# Nanobody variants against a Clostridium sigma-70 region 2 protein

The target is an RNA polymerase sigma-70 region 2 domain-containing protein from Clostridium.

Target sequence: MLENINEQVMIIKNDKERVSLFINEYKQFIIAYCNKSLKRYIDINNDDEYSIALMAFYESIKSYDISKGSFFSYAQRVIKFRLIDYYRKNKTLLNEKSIEEDKENKDKFF

Starting nanobody, numbered sequentially along the chain: QVQLQESGGGLVQAGGSLRLSCAASGNSSDLSYLGWYRQAPGKEREFVAAITDDRFELYADSVKGRFTISRDNAKNTVYLQMNSLKPEDTAVYYCASSYIPYWGQGTQVTVSS

Folding the sequences together gives this model.
Amino acid sequence: MLENINEQVMIIKNDKERVSLFINEYKQFIIAYCNKSLKRYIDINNDDEYSIALMAFYESIKSYDISKGSFFSYAQRVIKFRLIDYYRKNKTLLNEKSIEEDKENKDKFF
Amino acid sequence: QVQLQESGGGLVQAGGSLRLSCAASGNSSDLSYLGWYRQAPGKEREFVAAITDDRFELYADSVKGRFTISRDNAKNTVYLQMNSLKPEDTAVYYCASSYIPYWGQGTQVTVSS
């Protein structure tokens, strides 16, 4: 019987079925952290942030070892990093599309 | 750069099935995680399913048990098998890579009652 989460993650990390069950068990932790970080209630069906947090949580399980500290603290840091990275990349992509549209309009105007 | 091309959309009656494909090309590090999102008219985009290069599967609750994601790493192709389709599954389905917002052009899925 597992007595702490850190040990549980180390045992299950290479068993996809057990990892899937673990993620489902801690789904509310992931949602709660997203709500806290974003200062709003997320819509798990409509928000990219939830899908990003799920992926980051999986990444955390696969990359976890004892040197990372407690698993949940590590996972929160990975989720935060991936959310920040997502916003940075999404903002950059929107700027590139806007520039391309301006060029097309100018070409047509001339 | 990452290129993603969806195919397999179409018109199907409720209760039917479709299989979507996404052909991906680019640096292997950008293709380690591939997924499907969808957007219905007048709604925000929603997550459907994702799969890692070691074939771990993630699903939105709305599609669990009905949809199955898979991938062929040799072909860099991801599939979405959609069974027991409902009218609310009608949307444009997009393939996307990893955490980076590379998107395909989308493929229309229409489920009639």

All structures and binding outcomes here are computed predictions, and none comes from an experiment.

## Variant 1: L58->P

What does L58->P, in the binder's CDR2, do to the interaction with the target?

Prediction: It loosens the interaction. Neither the starting design nor the variant is placed reliably on the target, so contacts cannot explain why. Proline restricts the backbone and removes an amide hydrogen, which may distort this stretch. The starting design remains the parent.

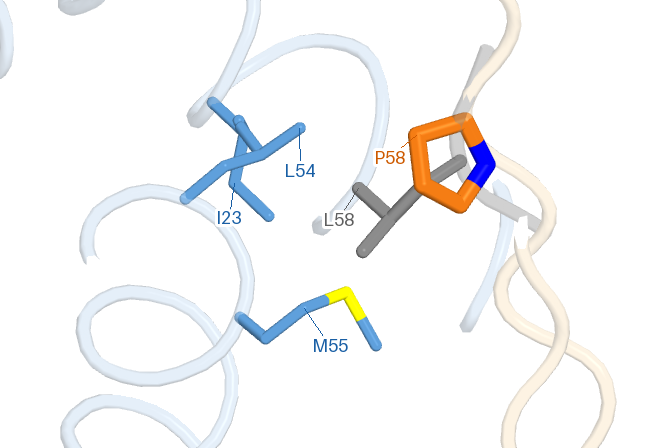
L58->P with target I23, L54 and M55, showing the old side chain in gray, the new one in orange and target residues in blue. Throughout, dashed lines are the polar contacts of just the one model drawn; the text goes by what most predictions agree on, which may be fewer bonds.

## Variant 2: Y99->H

In which direction does Y99->H, in CDR3, shift affinity?

Prediction: Downward; affinity likely drops. Histidine has a smaller, more polar ring than tyrosine and may bury less surface, though neither design has a dependable pose to confirm this. The parent keeps Y99.

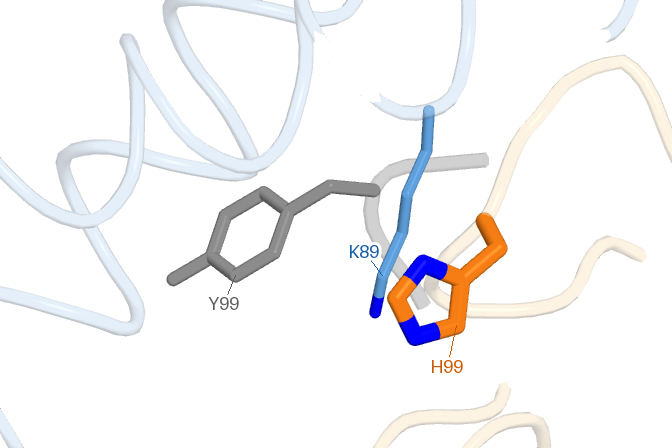
Y99->H with target K89, the old binder laid onto the new pose.

## Variant 3: F56->V

Is the variant with F56->V, in CDR2, worse at binding than the parent?

Prediction: Yes, it is expected to be worse. Valine keeps the position hydrophobic but gives up the aromatic ring. With both poses uncertain, the loss cannot be traced to a particular contact. F56 stays.

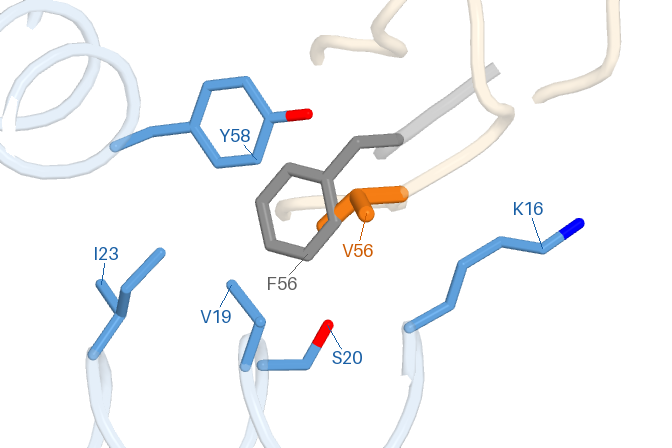
F56->V with target K16, V19, S20, I23 and Y58.

## Variant 4: I100->Q

How does I100->Q, in CDR3, affect the interaction?

Prediction: The modelled interaction weakens. A polar amide replaces a branched hydrocarbon, so the position may prefer a nonpolar side chain, but there is no trustworthy pose before or after. The edit is dropped.

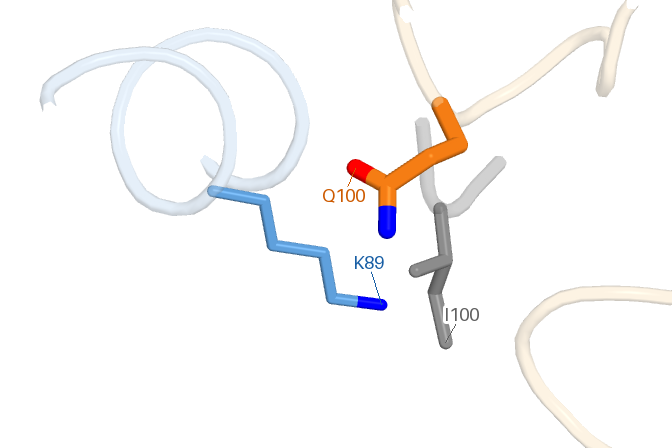
I100->Q with target K89.

## Variant 5: I100->F

Which way does I100->F move affinity for the target?

Prediction: Upward; affinity likely rises. Unlike the parent, the variant settles into a credible pose, with binder F100 just grazing target Y86 and N90. Such light contact hardly explains the gain, and the ring may instead help CDR3 adopt a suitable shape. This variant becomes the parent.

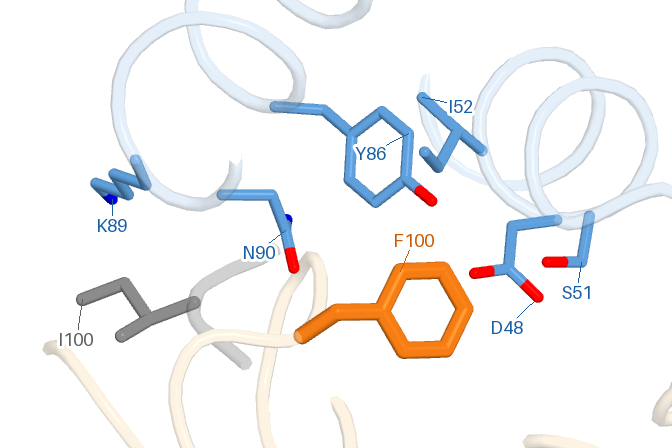
I100->F with target D48, S51, I52, Y86, K89 and N90.

## Variant 6: T52->S

Does T52->S, in CDR2, leave the binder worse than its parent?

Prediction: No, predicted binding is better. Threonine rests against target Y58, whereas serine, a methyl group smaller, only brushes it. The extra room may let neighboring binder residues settle around that tyrosine. The gain comes even though binder E44 moves close to target D43, pairing two negative charges. S52 is carried forward with F100.

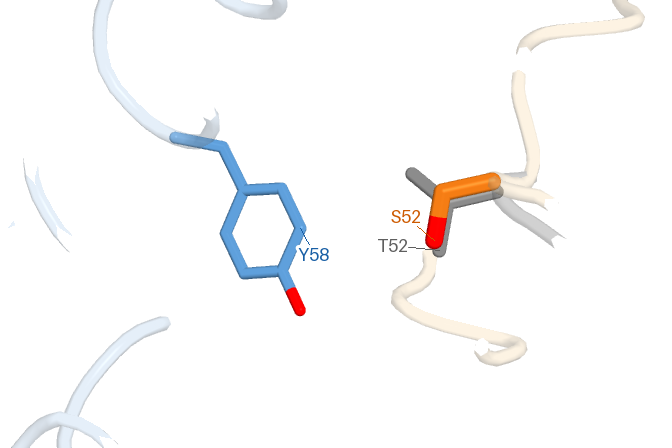
T52->S with target Y58.

## Variant 7: Y99->I

What happens to the interaction with Y99->I?

Prediction: It loosens greatly in the model. In the parent, Y99 lies against target I52, M55 and R82, and hydrogen bonds to target E59 and the backbone of M55 and A56. Isoleucine has neither the ring nor the hydroxyl, which probably explains why the variant has no reliable pose. Y99 is retained.

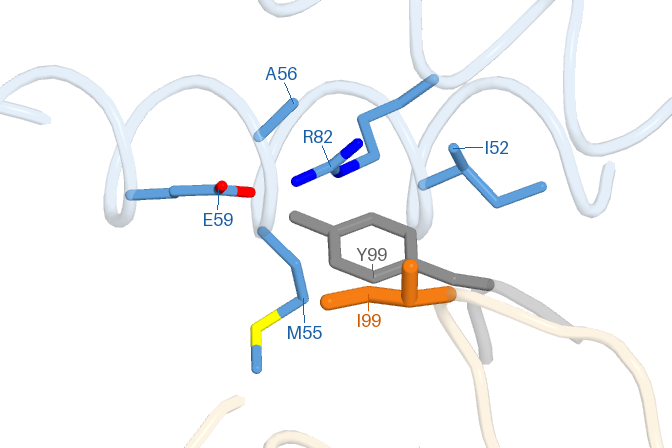
Y99->I with target I52, M55, A56, E59 and R82.

## Variant 8: F100->D

In which direction does F100->D shift affinity?

Prediction: Downward; affinity likely falls steeply. In the current parent, F100 leans on target K89. Aspartate might seem a natural partner for lysine, yet the variant cannot be placed with confidence. A short, charged side chain may cost more to strip of water than it recovers here. The parent keeps F100.

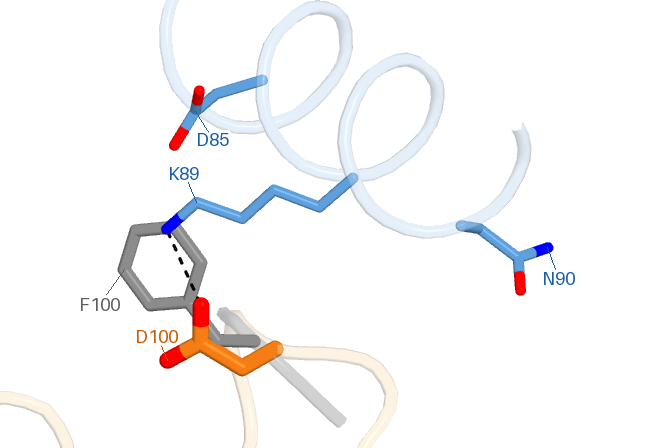
F100->D with target D85, K89 and N90.

## Variant 9: D54->Q

Is the variant with D54->Q, in CDR2, a poorer binder than the parent?

Prediction: Yes, it is computed to be far poorer. Binder D54 forms a salt bridge with target K62, packs against and hydrogen bonds to target Y58, and uses its backbone to bond to target K16. With glutamine, the pose becomes uncertain. Losing the charge likely matters, and the extra length may also spoil the hydrogen bond geometry. D54 stays.

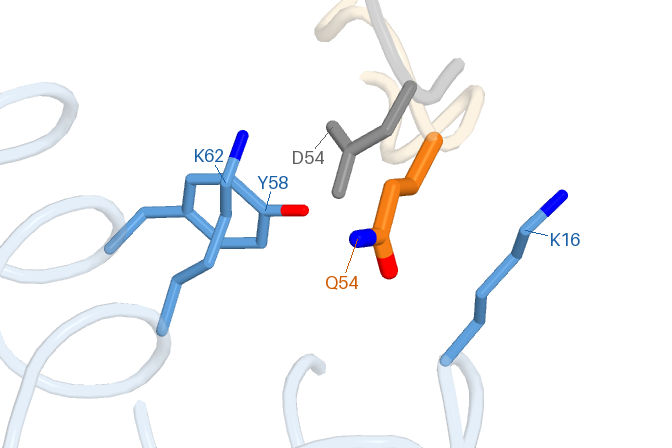
D54->Q with target K16, Y58 and K62.

## Variant 10: Y33->F

What does Y33->F, in CDR1, do to the interaction?

Prediction: It tightens the modelled interaction. The ring still sits against target M55 and Y58, but the hydrogen bond to the M55 backbone goes. Binder A50 also loses contact with target M55, and binder K64 loses a hydrogen bond to target N24. These losses do not explain an improvement; perhaps burying the hydroxyl costs more than its bond repays. F33 joins S52 and F100 in the parent.

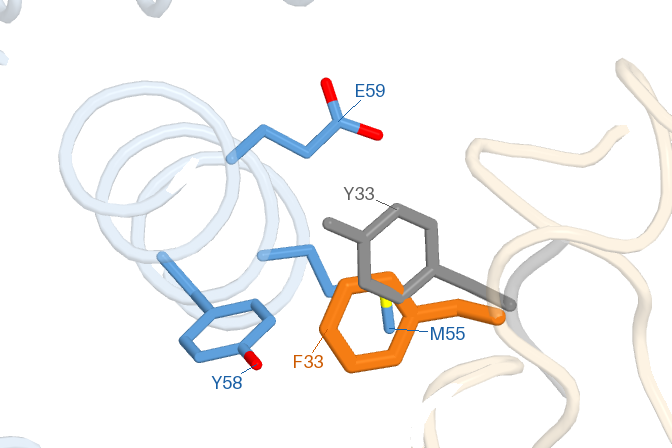
Y33->F with target M55, Y58 and E59.

## Variant 11: F56->D

Which way does affinity move with F56->D?

Prediction: Downward, and likely by a wide margin. Binder F56 covers a helical patch formed by target K16, V19, S20, I23 and Y58. Aspartate would put a charge against this largely nonpolar surface, and the nearby lysine apparently cannot compensate. No convincing pose remains, and the parent is unchanged.

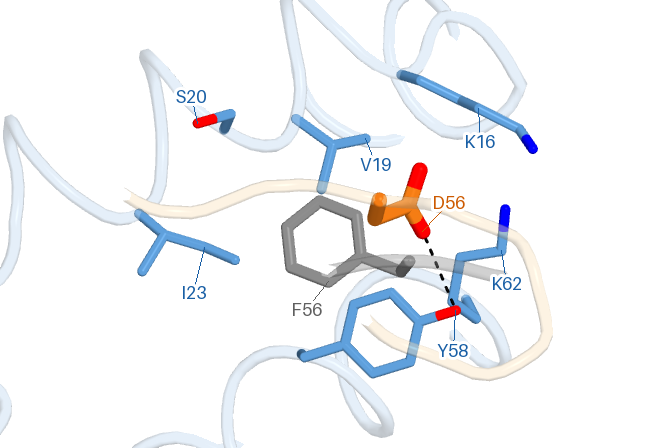
F56->D with target K16, V19, S20, I23, Y58 and K62.

## Variant 12: S52->L

Is the S52->L variant worse at binding than the parent?

Prediction: Yes, it is expected to be much worse. Serine makes only glancing contact with target Y58, and with leucine the binder has no dependable placement. Since serine also outperforms threonine, a reasonable inference is that this position has little room for bulk. S52 is kept.

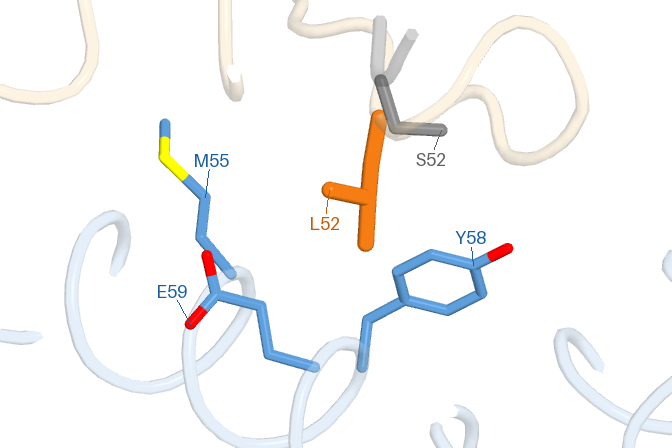
S52->L with target M55, Y58 and E59, the variant laid onto the parent's pose.

## Variant 13: F100->P

How does F100->P affect the interaction?

Prediction: Nothing notable happens; the computed interaction holds. In this parent, F100 contacts target D48, I52 and Y86, while proline only skims target D85 and K89. The aromatic contacts therefore seem dispensable, and the partners of F100 have already shifted from parent to parent. Both nonpolar rings may support a workable loop shape. With no clear gain, F100 stays.

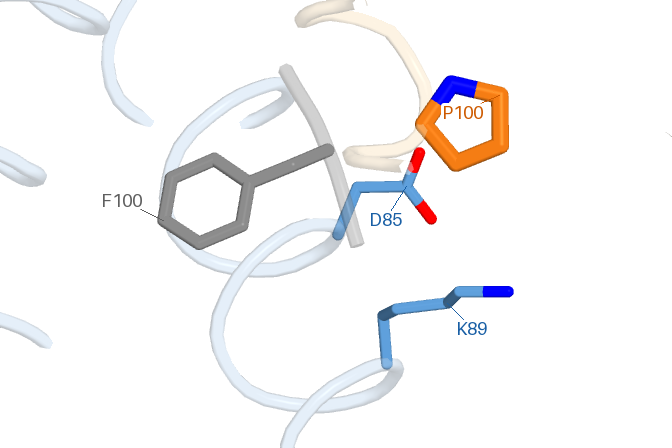
F100->P with target D85 and K89, the old binder laid onto the new pose.

## Variant 14: F56->V

In which direction does F56->V shift affinity, now that the parent carries F33, S52 and F100?

Prediction: Neither direction; affinity is likely about the same. Valine keeps contact with target K16, V19 and Y58 but no longer reaches S20 or I23. Binder L58 picks up target I23, and binder S52 presses closer to target Y58. Meanwhile, binder D54 loses its packing against that tyrosine and its backbone bond to target K16.

These changes may roughly cancel. The same edit is unfavorable in the starting design, so its effect appears to depend on the rest of the binder. The parent retains F56.

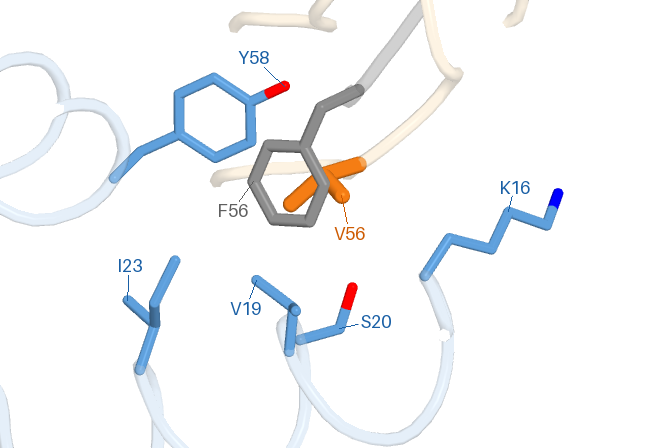
F56->V with target K16, V19, S20, I23 and Y58.

## Variant 15: S52->D

Does S52->D make binding worse than in the parent?

Prediction: Yes, predicted binding is far worse. The new aspartate packs against target Y58 and hydrogen bonds to it, but binder D54 loses both of those contacts, and binder F100 comes away from target D48. The two nearby carboxylates may repel each other and compete for one tyrosine, so the new bond comes at a neighbor's expense. S52 remains.

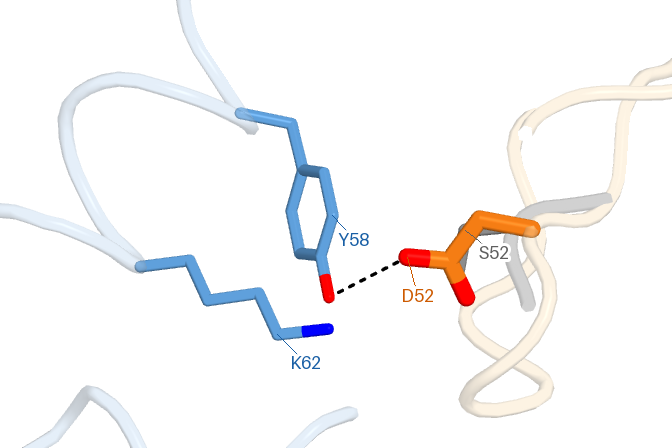
S52->D with target Y58 and K62.

## Variant 16: L58->Y

What does L58->Y do to the interaction with the target?

Prediction: It loosens the modelled interaction severely. Binder L58 nestles against target L54 and M55, a good match of hydrophobic side chains. Tyrosine is longer, more rigid and polar at its tip, so it may not fit there, and the variant lacks a reliable pose. L58 is kept.

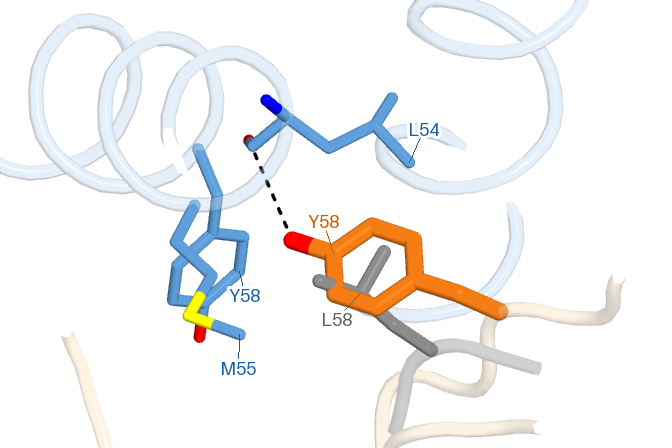
L58->Y with target L54, M55 and Y58.

## Variant 17: F33->V

Which way does F33->V shift affinity?

Prediction: Downward; affinity likely drops sharply. Phenylalanine spans target M55 and Y58, whereas valine reaches only M55. Being hydrophobic is apparently not enough, since both of the residues that fare better here have a ring that meets the two together. The parent keeps F33.

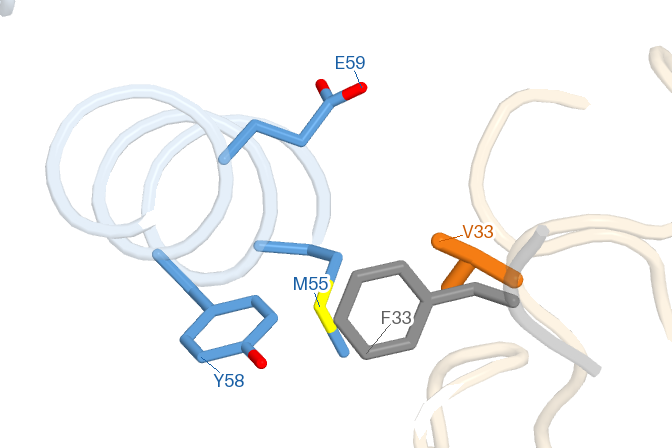
F33->V with target M55, Y58 and E59.

## What the predictions favor

The best design is variant 10, which carries Y33->F, T52->S and I100->F. It is predicted to bind far better than the start, although its modelled interface is only moderately confident.

Final sequence: QVQLQESGGGLVQAGGSLRLSCAASGNSSDLSFLGWYRQAPGKEREFVAAISDDRFELYADSVKGRFTISRDNAKNTVYLQMNSLKPEDTAVYYCASSYFPYWGQGTQVTVSS

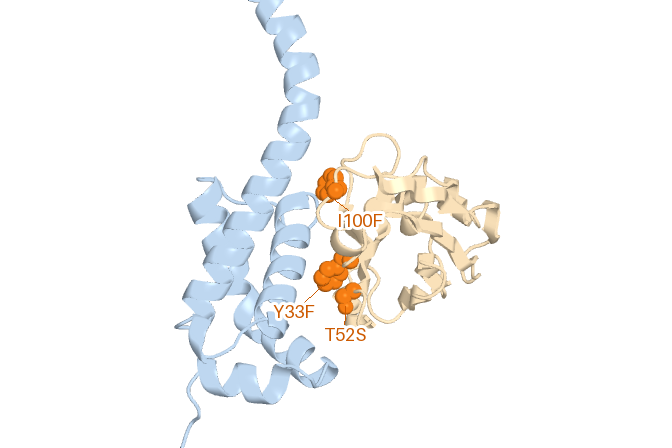
The whole final complex, with the target in pale blue, the binder in pale orange and side chains that differ from the start as orange spheres.

The predictions favor a binder that covers the helical surface around target M55 and Y58. On the binder, that means an aromatic ring at 33, preferably without a hydroxyl, leucine at 58, and tyrosine at 99 for both packing and hydrogen bonds. Aspartate at 54 pairs with target K62, and a small serine at 52 seems to leave it room. Binder framework residues Y37, E44, R45 and F47 extend the interface over target N46, D48 and S51, though no variant tests them.

Binder positions 56 and 100 allow more latitude. Phenylalanine suits both, and in the best design either valine at 56 or proline at 100 does about as well. The predictions disfavor aspartate at 52, 56 or 100, glutamine at 54 or 100, extra bulk at 52, proline or tyrosine at 58, valine at 33, and histidine or isoleucine at 99.